# Nanobody variants at the interface with a YbjN domain-containing protein

The starting design is a 125-residue nanobody (VHH) that sits across several strands and a loop of a bacterial YbjN domain-containing protein. Nothing here is measured: structures and effects on binding alike are computed predictions.

Target sequence: MNNEKLQEIYASVGDSIQGKLGAWQFQVKDVTLISLTDTQHNRMRIISPIAESKDITDDLLKAAMVANFHTALDVKYAITNGVLWSVYTHPLKELSEDQVRDALSQVYKANVNFGSTFTSTALTFPAGTSTDKETVKKPKSSLKKKKA

Starting design: EVQLVESGGGLVQPGGSLRLSCAASGFLFIGYPMSWVRQAPGKGLEWVATINGFMGTTYYVDSVKGRFTISRDNAKKSLYLQMNSLRAEDTAVYYCARVSYLPTKDPREAEFDHRGQGTLVTVSS

The predicted pose of the binder on its target:
Amino acid sequence: MNNEKLQEIYASVGDSIQGKLGAWQFQVKDVTLISLTDTQHNRMRIISPIAESKDITDDLLKAAMVANFHTALDVKYAITNGVLWSVYTHPLKELSEDQVRDALSQVYKANVNFGSTFTSTALTFPAGTSTDKETVKKPKSSLKKKKA
Amino acid sequence: EVQLVESGGGLVQPGGSLRLSCAASGFLFIGYPMSWVRQAPGKGLEWVATINGFMGTTYYVDSVKGRFTISRDNAKKSLYLQMNSLRAEDTAVYYCARVSYLPTKDPREAEFDHRGQGTLVTVSS
């Protein structure tokens, strides 16, 4: 995987893509995603801001910590500078296109499921025809605990 | 609710400097690009500058390049506009605006869903 291939993937699944090769910001269904690469150290990130940490109860933070072990899969909930994030970090070169699309799905899903299921279960962004057994459906409205 | 409160406007001489501030609340500030827009007396809104939430990439209208600097402090949820070498044509009400859509090819065509009350900047002798 490289920066040029990542840009093609992000343009195919995201909207409002901004930045340059190695540093992108884009929207997936009104959720902000950010991707950064470090080609010198063979690293990449996909991150999404969820909420201000001051607006989150201790119980929800504890549930997020438990989810980091069980249900968040390859993503973690983390706090920096007063903001809660969903975070994916991986070596860049070793990634396939399918792994990147799955990581995007996990970061997005972990964001929208914060305060409810705390799951990052795959939401596939197809490069044409999808074969993922779990697809995004129009969700029933639900009350999320991350609301103030 | 989304709130944007501008401050720092005033009367300044040509060639002078002014720093505008905008306090944001009621939304996840870092998740949104932010802009300054202005309205001169008897004219429509003009886009001035935009800054991305996380990466801090900046964009300016040509008439202010090299004179104005947009910045943000995500920890304080604040947006700033440093205005140097002010000219009479910079006289306007300046608005802090939240970007709802930032086009990939042309950030000057940004769409806004909220703006504050504005702060008046008057550049006069």
């Amino acid at each position: 995987m490289n920066n040029e291939k990542l840009q093609e993937i992000y343009a195919s699944v995201g909207d409002s893509i901004q930045g340059k090769l190695g540093a992108w910001q884009f929207q997936v269904k009104d959720v902000t995603l950010i991707s950064l690469t470090d080609t010198q150290h063979n690293r990449m990130r996909i991150i999404s801001p969820i909420a201000e940490s001051k607006d989150i109860t201790d119980d929800l933070l504890k549930a997020a910590m438990v989810a980091n072990f069980h249900t968040a899969l390859d993503v973690k909930y983390a706090i920096t500078n007063g903001v809660l994030w969903s975070v994916y970090t991986h070596p860049l070169k070793e990634l396939s296109e399918d792994q990147v699309r799955d990581a995007l799905s996990q970061v997005y899903k972990a964001n929208v499921n914060f305060g409810s299921t705390f799951t990052s279960t795959a939401l596939t962004f197809p490069a044409g025809t999808s074969t993922d057994k779990e697809t995004v459906k129009k969700p029933k409205s639900s009350l999320k605990k991350k609301k103030a | 609710e989304v709130q944007l409160v501008e401050s720092g406007g005033g009367l300044v001489q040509p060639g002078g400097s002014l720093r505008l501030s905008c306090a944001a609340s009621g939304f996840l500030f870092i998740g949104y690009p932010m802009s300054w827009v202005r309205q001169a007396p008897g004219k429509g809104l003009e886009w001035v500058a935009t800054i991305n939430g996380f990466m801090g990439t900046t964009y300016y209208v040509d008439s202010v390049k090299g004179r104005f600097t947009i910045s943000r402090d995500n920890a304080k949820k604040s947006l700033y506009l440093q205005m140097n070498s002010l000219r009479a044509e910079d006289t306007a009400v300046y608005y802090c605006a939240r970007v709802s859509y930032l086009p990939t090819k042309d950030p000057r065509e940004a769409e806004f869903d909220h703006r504050g009350q504005g702060t008046l900047v008057t550049v006069s002798s």

Numbering is sequential along each chain and follows no antibody scheme. In the binder's CDR1, Leu28 lies against target residues Pro49, Ile50 and Ala51, with Ile30 and Gly31 also making contact. CDR2 rests Phe54 and Met55 on the strands, while CDR3 residues Tyr101 to Thr104 follow the target loop from Ser16 to Gln18. Each variant is compared with the template, the best design up to that point. All mutations are in the binder.

## CDR contacts with the strands and loop

The first variant combines p.Asn52Asp and p.Tyr101Phe and is expected to weaken the complex. In the template, Asn52 of CDR2 grazes target Gln18 and Gln25, and Tyr101 rests on target Ser16. The variant cannot be placed reliably, so either the added charge or the missing hydroxyl could be responsible.

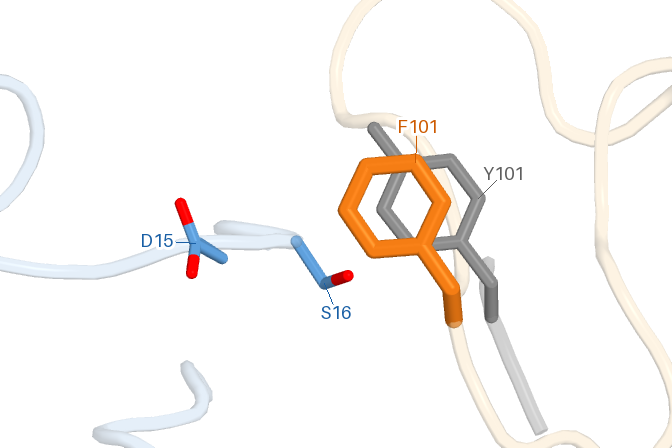
The p.Tyr101Phe site, with the old side chain in gray, the new one in orange, and target Asp15 and Ser16 in blue. Here and below, any dashes link polar atoms that lie close in one sampled model; some don't hold up in repeat predictions, and the text doesn't count them.

Pairing p.Ile30Val with p.Thr104Phe is a predicted loss for binding. Ile30 contacts target Pro49 and Trp85, while Thr104 lies against target Ile17 and hydrogen-bonds to its backbone. Valine shortens a hydrophobic side chain and phenylalanine replaces a small polar one, but no dependable pose emerges and their effects cannot be separated.

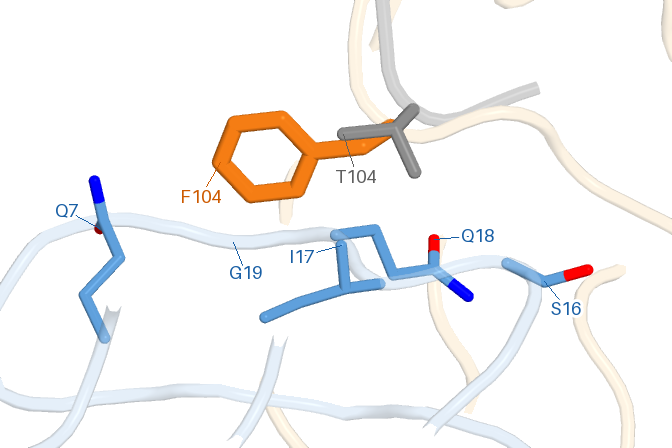
The p.Thr104Phe site with target Gln7 and Ser16 to Gly19.

As far as predicted binding goes, p.Ile30Tyr with p.Phe54Trp is detrimental. Phe54 occupies a hydrophobic patch of target Ile34, Leu36, Ile47 and Trp85, sharing Trp85 with binder Ile30. Two larger side chains may crowd this surface, although the variant's placement is uncertain.

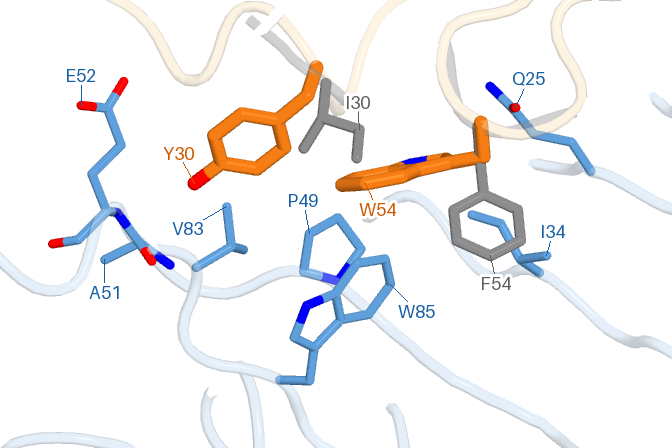
Mutations p.Phe54Trp and p.Ile30Tyr among target residues including Ile34, Pro49 and Trp85.

On its own, p.Tyr101Gln is expected to weaken the complex. It removes the ring that rests on target Ser16 and leaves no reliable pose, suggesting that a flexible polar side chain is a poor substitute for tyrosine here.

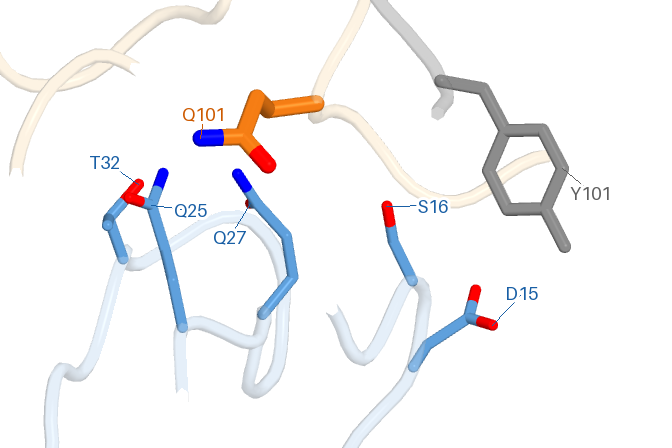
The p.Tyr101Gln variant laid onto the template's pose, with target residues including Asp15 and Ser16.

Mutation p.Phe54Tyr is a predicted gain for binding. The ring keeps its contacts with target Ile34, Leu36, Ile47 and Trp85, and the residue's backbone now hydrogen-bonds to target Gln25. Because that bond comes from the main chain, the added hydroxyl may help indirectly by adjusting how the residue sits. This variant becomes the template.

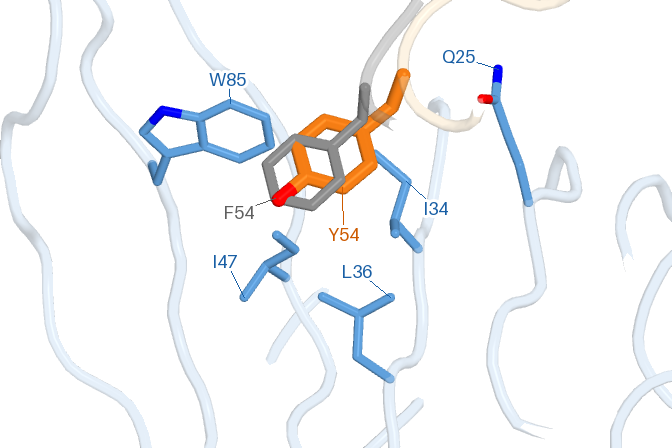
The p.Phe54Tyr site with target Gln25, Ile34, Leu36, Ile47 and Trp85.

For modelled binding, p.Leu102Pro is strongly detrimental. Leu102 of CDR3 leans on target Gln18 and forms a main-chain hydrogen bond to target Ser16. Proline restricts the backbone and lacks an amide hydrogen, either of which could disrupt this pairing, but there is no trustworthy pose to confirm it.

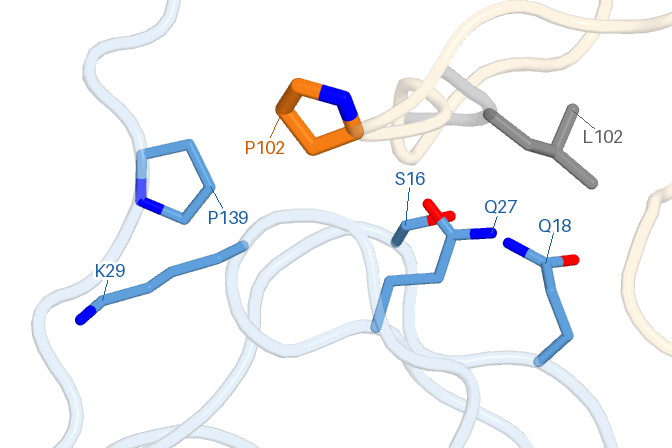
The p.Leu102Pro variant laid onto the template's pose, with target residues including Ser16 and Gln18.

## CDR1 and the adjoining CDR3 surface

Together, p.Gly31Ser and p.Pro33Asp are expected to strengthen the complex greatly. Ser31 keeps glycine's backbone hydrogen bond to target Thr32. Whereas Pro33 only brushes target Gln27, Asp33 hydrogen-bonds to target Gln25, a plausible partner for a carboxylate. The binder also shifts: Asn52 settles against target Gln18, and Met55 trades contact with target Leu36 for contact with Trp24 and a backbone hydrogen bond to Gln25. Neither mutation can be credited alone, and both enter the template.

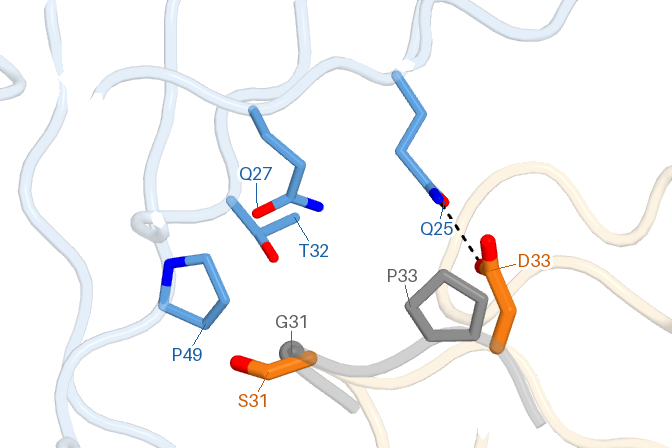
Mutations p.Gly31Ser and p.Pro33Asp with target Gln25, Gln27, Thr32 and Pro49.

Mutation p.Tyr101Arg is a large predicted loss for binding. In this template Tyr101 hydrogen-bonds to target Asp15. Arginine could in principle pair with that acid, yet it makes no stable contact, and binder Thr104 loses both its hydrogen bond and its packing with target Ile17. The tyrosine may therefore help hold this stretch of CDR3 in place.

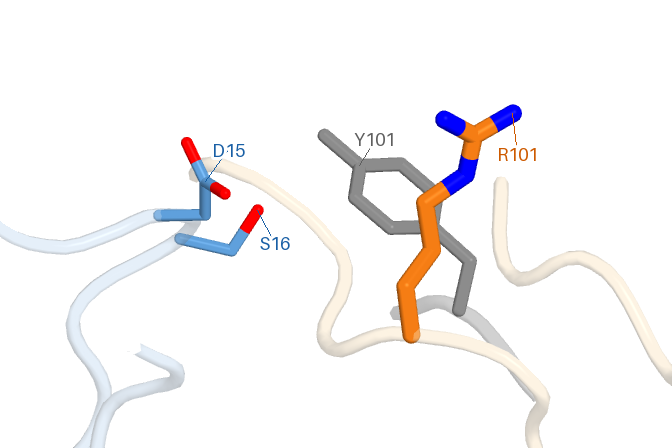
The p.Tyr101Arg site with target Asp15 and Ser16.

As far as computed binding goes, p.Tyr32Gln is roughly neutral. Tyr32 only skims Lys147 and Ala148 at the end of the target chain, and glutamine finds no lasting partner, so little seems to be at stake. The template keeps Tyr32.

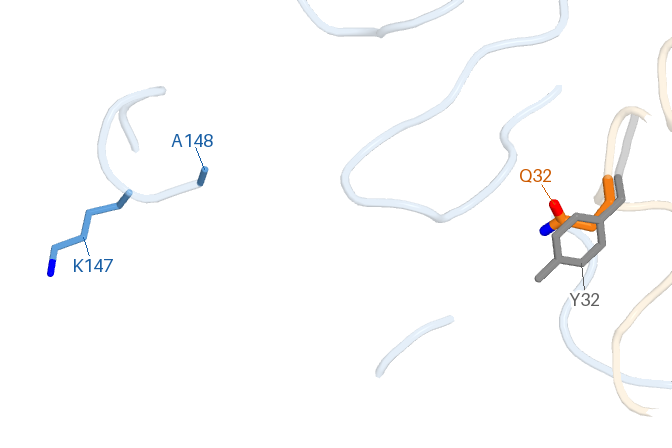
The p.Tyr32Gln site with target Lys147 and Ala148.

## CDR2 and CDR3 around target Ile17 and Gln18

The combination of p.Met55Leu and p.His114Glu is expected to strengthen the complex. Leu55 preserves methionine's contacts with target Ala23, Trp24 and Gln25, including the backbone hydrogen bond, and its branched side chain also reaches target Gln18. In CDR3, His114 has only marginal contact with target Ala148, and Glu114 has none that persists. The contacts point toward Leu55, but its effect is not isolated. Both mutations are carried forward.

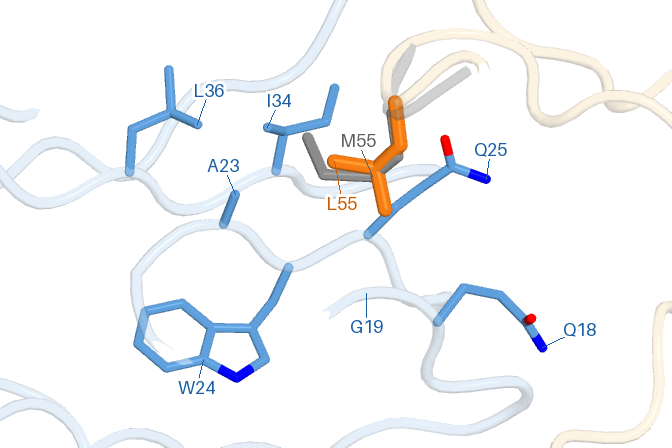
The p.Met55Leu site with target residues including Gln18, Ala23, Trp24 and Gln25.

Mutation p.Thr104Val is a large loss for predicted binding. Valine resembles threonine in size but has a methyl in place of the hydroxyl. The hydrogen bond and packing with target Ile17 give way to a main-chain bond to target Ser16, and binder Asn52, Leu55 and Leu102 all stop packing against target Gln18. New hydrogen bonds from binder Asp33 and Asn52 to Gln18, and contact between Tyr101 and target Gln27, do not compensate. The hydroxyl probably anchors CDR3 on the target loop.

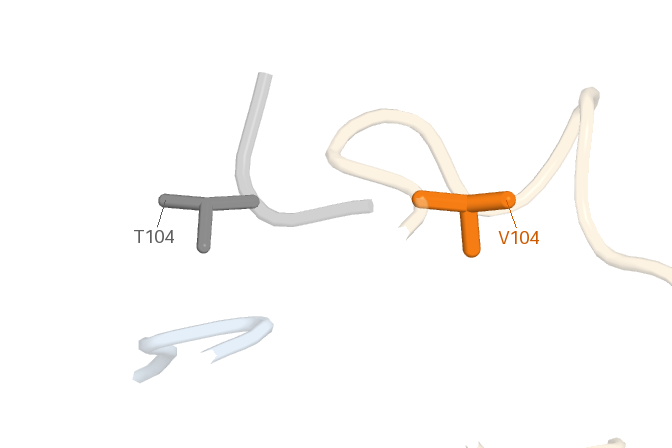
The p.Thr104Val site, with the old binder laid onto the new pose and no target residue near enough to draw.

In terms of modelled binding, p.Asn52Ser is about neutral. The shorter serine gives up packing on target Gln18 and only grazes it and Gln25. As the pose shifts, binder Asp33 and Tyr59 gain a hydrogen bond and a packing contact, respectively, with Gln18. Leu55 loses its Gln18 contact, and Thr104 its bond to target Ile17. These changes may offset one another, and Asn52 stays.

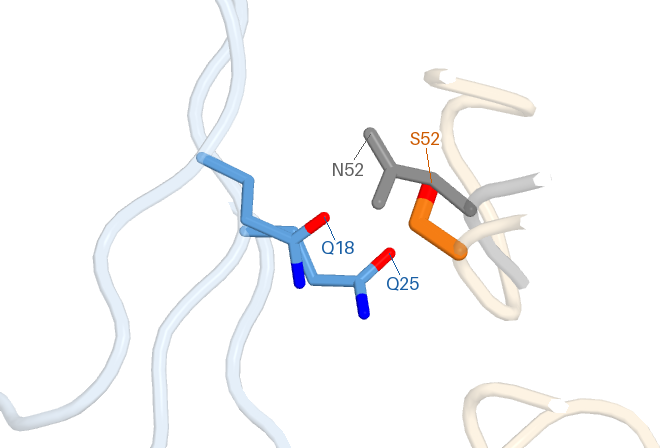
The p.Asn52Ser site with target Gln18 and Gln25.

Combining p.Tyr54Ile with p.Thr104Met is expected to weaken the complex severely. Ile54 keeps the backbone bond to target Gln25 and contact with Ile34 and Trp85, but exchanges Leu36 and Ile47 for Pro49. Met104 still touches target Ile17, without the hydrogen bond. Binder Leu55 also loses its contact with target Gln18 and its bond to Gln25. Removing the aromatic ring and removing the threonine hydroxyl could both contribute.

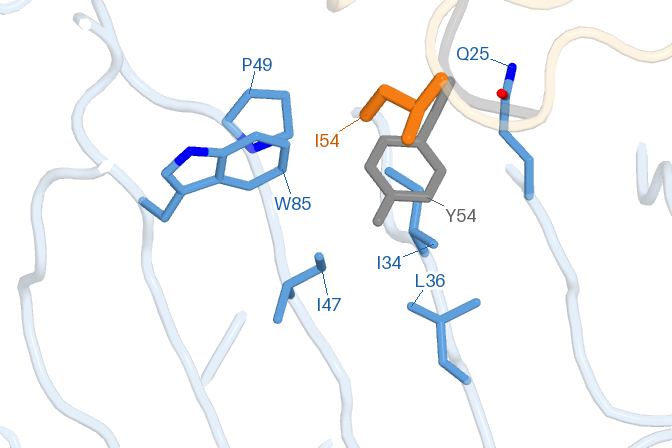
The p.Tyr54Ile site with target Gln25, Ile34, Leu36, Ile47, Pro49 and Trp85.

The pair p.Asn52His and p.Tyr59Asn is a predicted loss for binding. His52 lies against target Gln18 as asparagine does. However, Tyr59's hydrogen bond to Gln18 disappears, perhaps because Asn59 is too short to reach, and binder Leu55 also leaves Gln18. Looser enclosure of this glutamine is a plausible cause, though it cannot be assigned to one mutation.

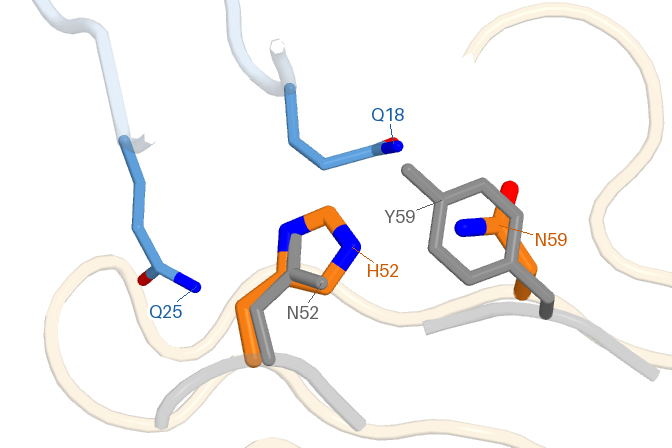
Mutations p.Asn52His and p.Tyr59Asn with target Gln18 and Gln25.

As far as predicted binding goes, p.Leu55Phe with p.Thr104Gly is strongly detrimental. Phe55 stays on target Ala23, Trp24 and Gln25 and extends to Ile34 and Leu36, but loses the Gln18 contact and the backbone bond to Gln25. Gly104, lacking a side chain, scarcely meets target Ile17. The pose shifts, and binder Asn52 comes off Gln18. Broader hydrophobic contact apparently cannot offset the combined losses.

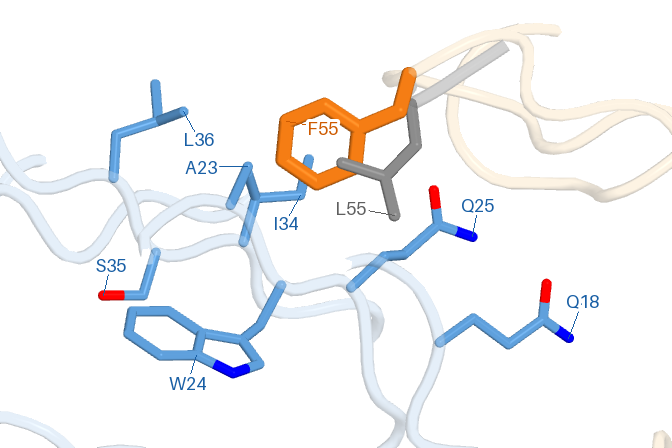
The p.Leu55Phe site with target residues including Gln18, Trp24, Gln25, Ile34 and Leu36.

## The whole interface

The best design carries p.Gly31Ser, p.Pro33Asp, p.Phe54Tyr, p.Met55Leu and p.His114Glu. Its interface is confidently modelled, and its predicted binding is far better than that of the starting design.

Final design: EVQLVESGGGLVQPGGSLRLSCAASGFLFISYDMSWVRQAPGKGLEWVATINGYLGTTYYVDSVKGRFTISRDNAKKSLYLQMNSLRAEDTAVYYCARVSYLPTKDPREAEFDERGQGTLVTVSS

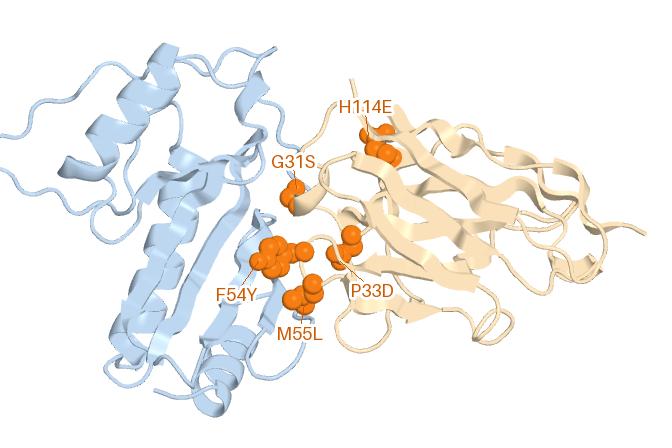
The whole final complex, with the target in pale blue, the binder in pale orange and side chains that differ from the start as orange spheres.

On the target's strands, the predictions favor hydrophobic packing bordered by hydrogen bonds. Binder Leu28 and Ile30 cover the area around target Pro49, and tyrosine is the preferred residue at binder position 54, over target Ile34, Leu36, Ile47 and Trp85. Aliphatic Leu55 and acidic Asp33 both engage target Gln25, although each is supported only alongside its partner mutation. Binder Ser31 bonds through its backbone to target Thr32, and framework Lys77 forms a salt bridge with target Glu52 despite the nearby like charge of target Lys54.

On the target loop, the predictions favor tyrosine at binder position 101, leucine over proline at 102, and the small, hydroxyl-bearing threonine at 104, with binder Asn52, Leu55 and Tyr59 helping to surround target Gln18. Glutamine at position 32 and serine at 52 are tolerated. The changes to avoid are replacements of Tyr101 or Thr104 and proline at 102. On the weaker evidence of paired mutations, the predictions also disfavor resizing Ile30, tryptophan or isoleucine at 54, phenylalanine at 55 and shortening Tyr59.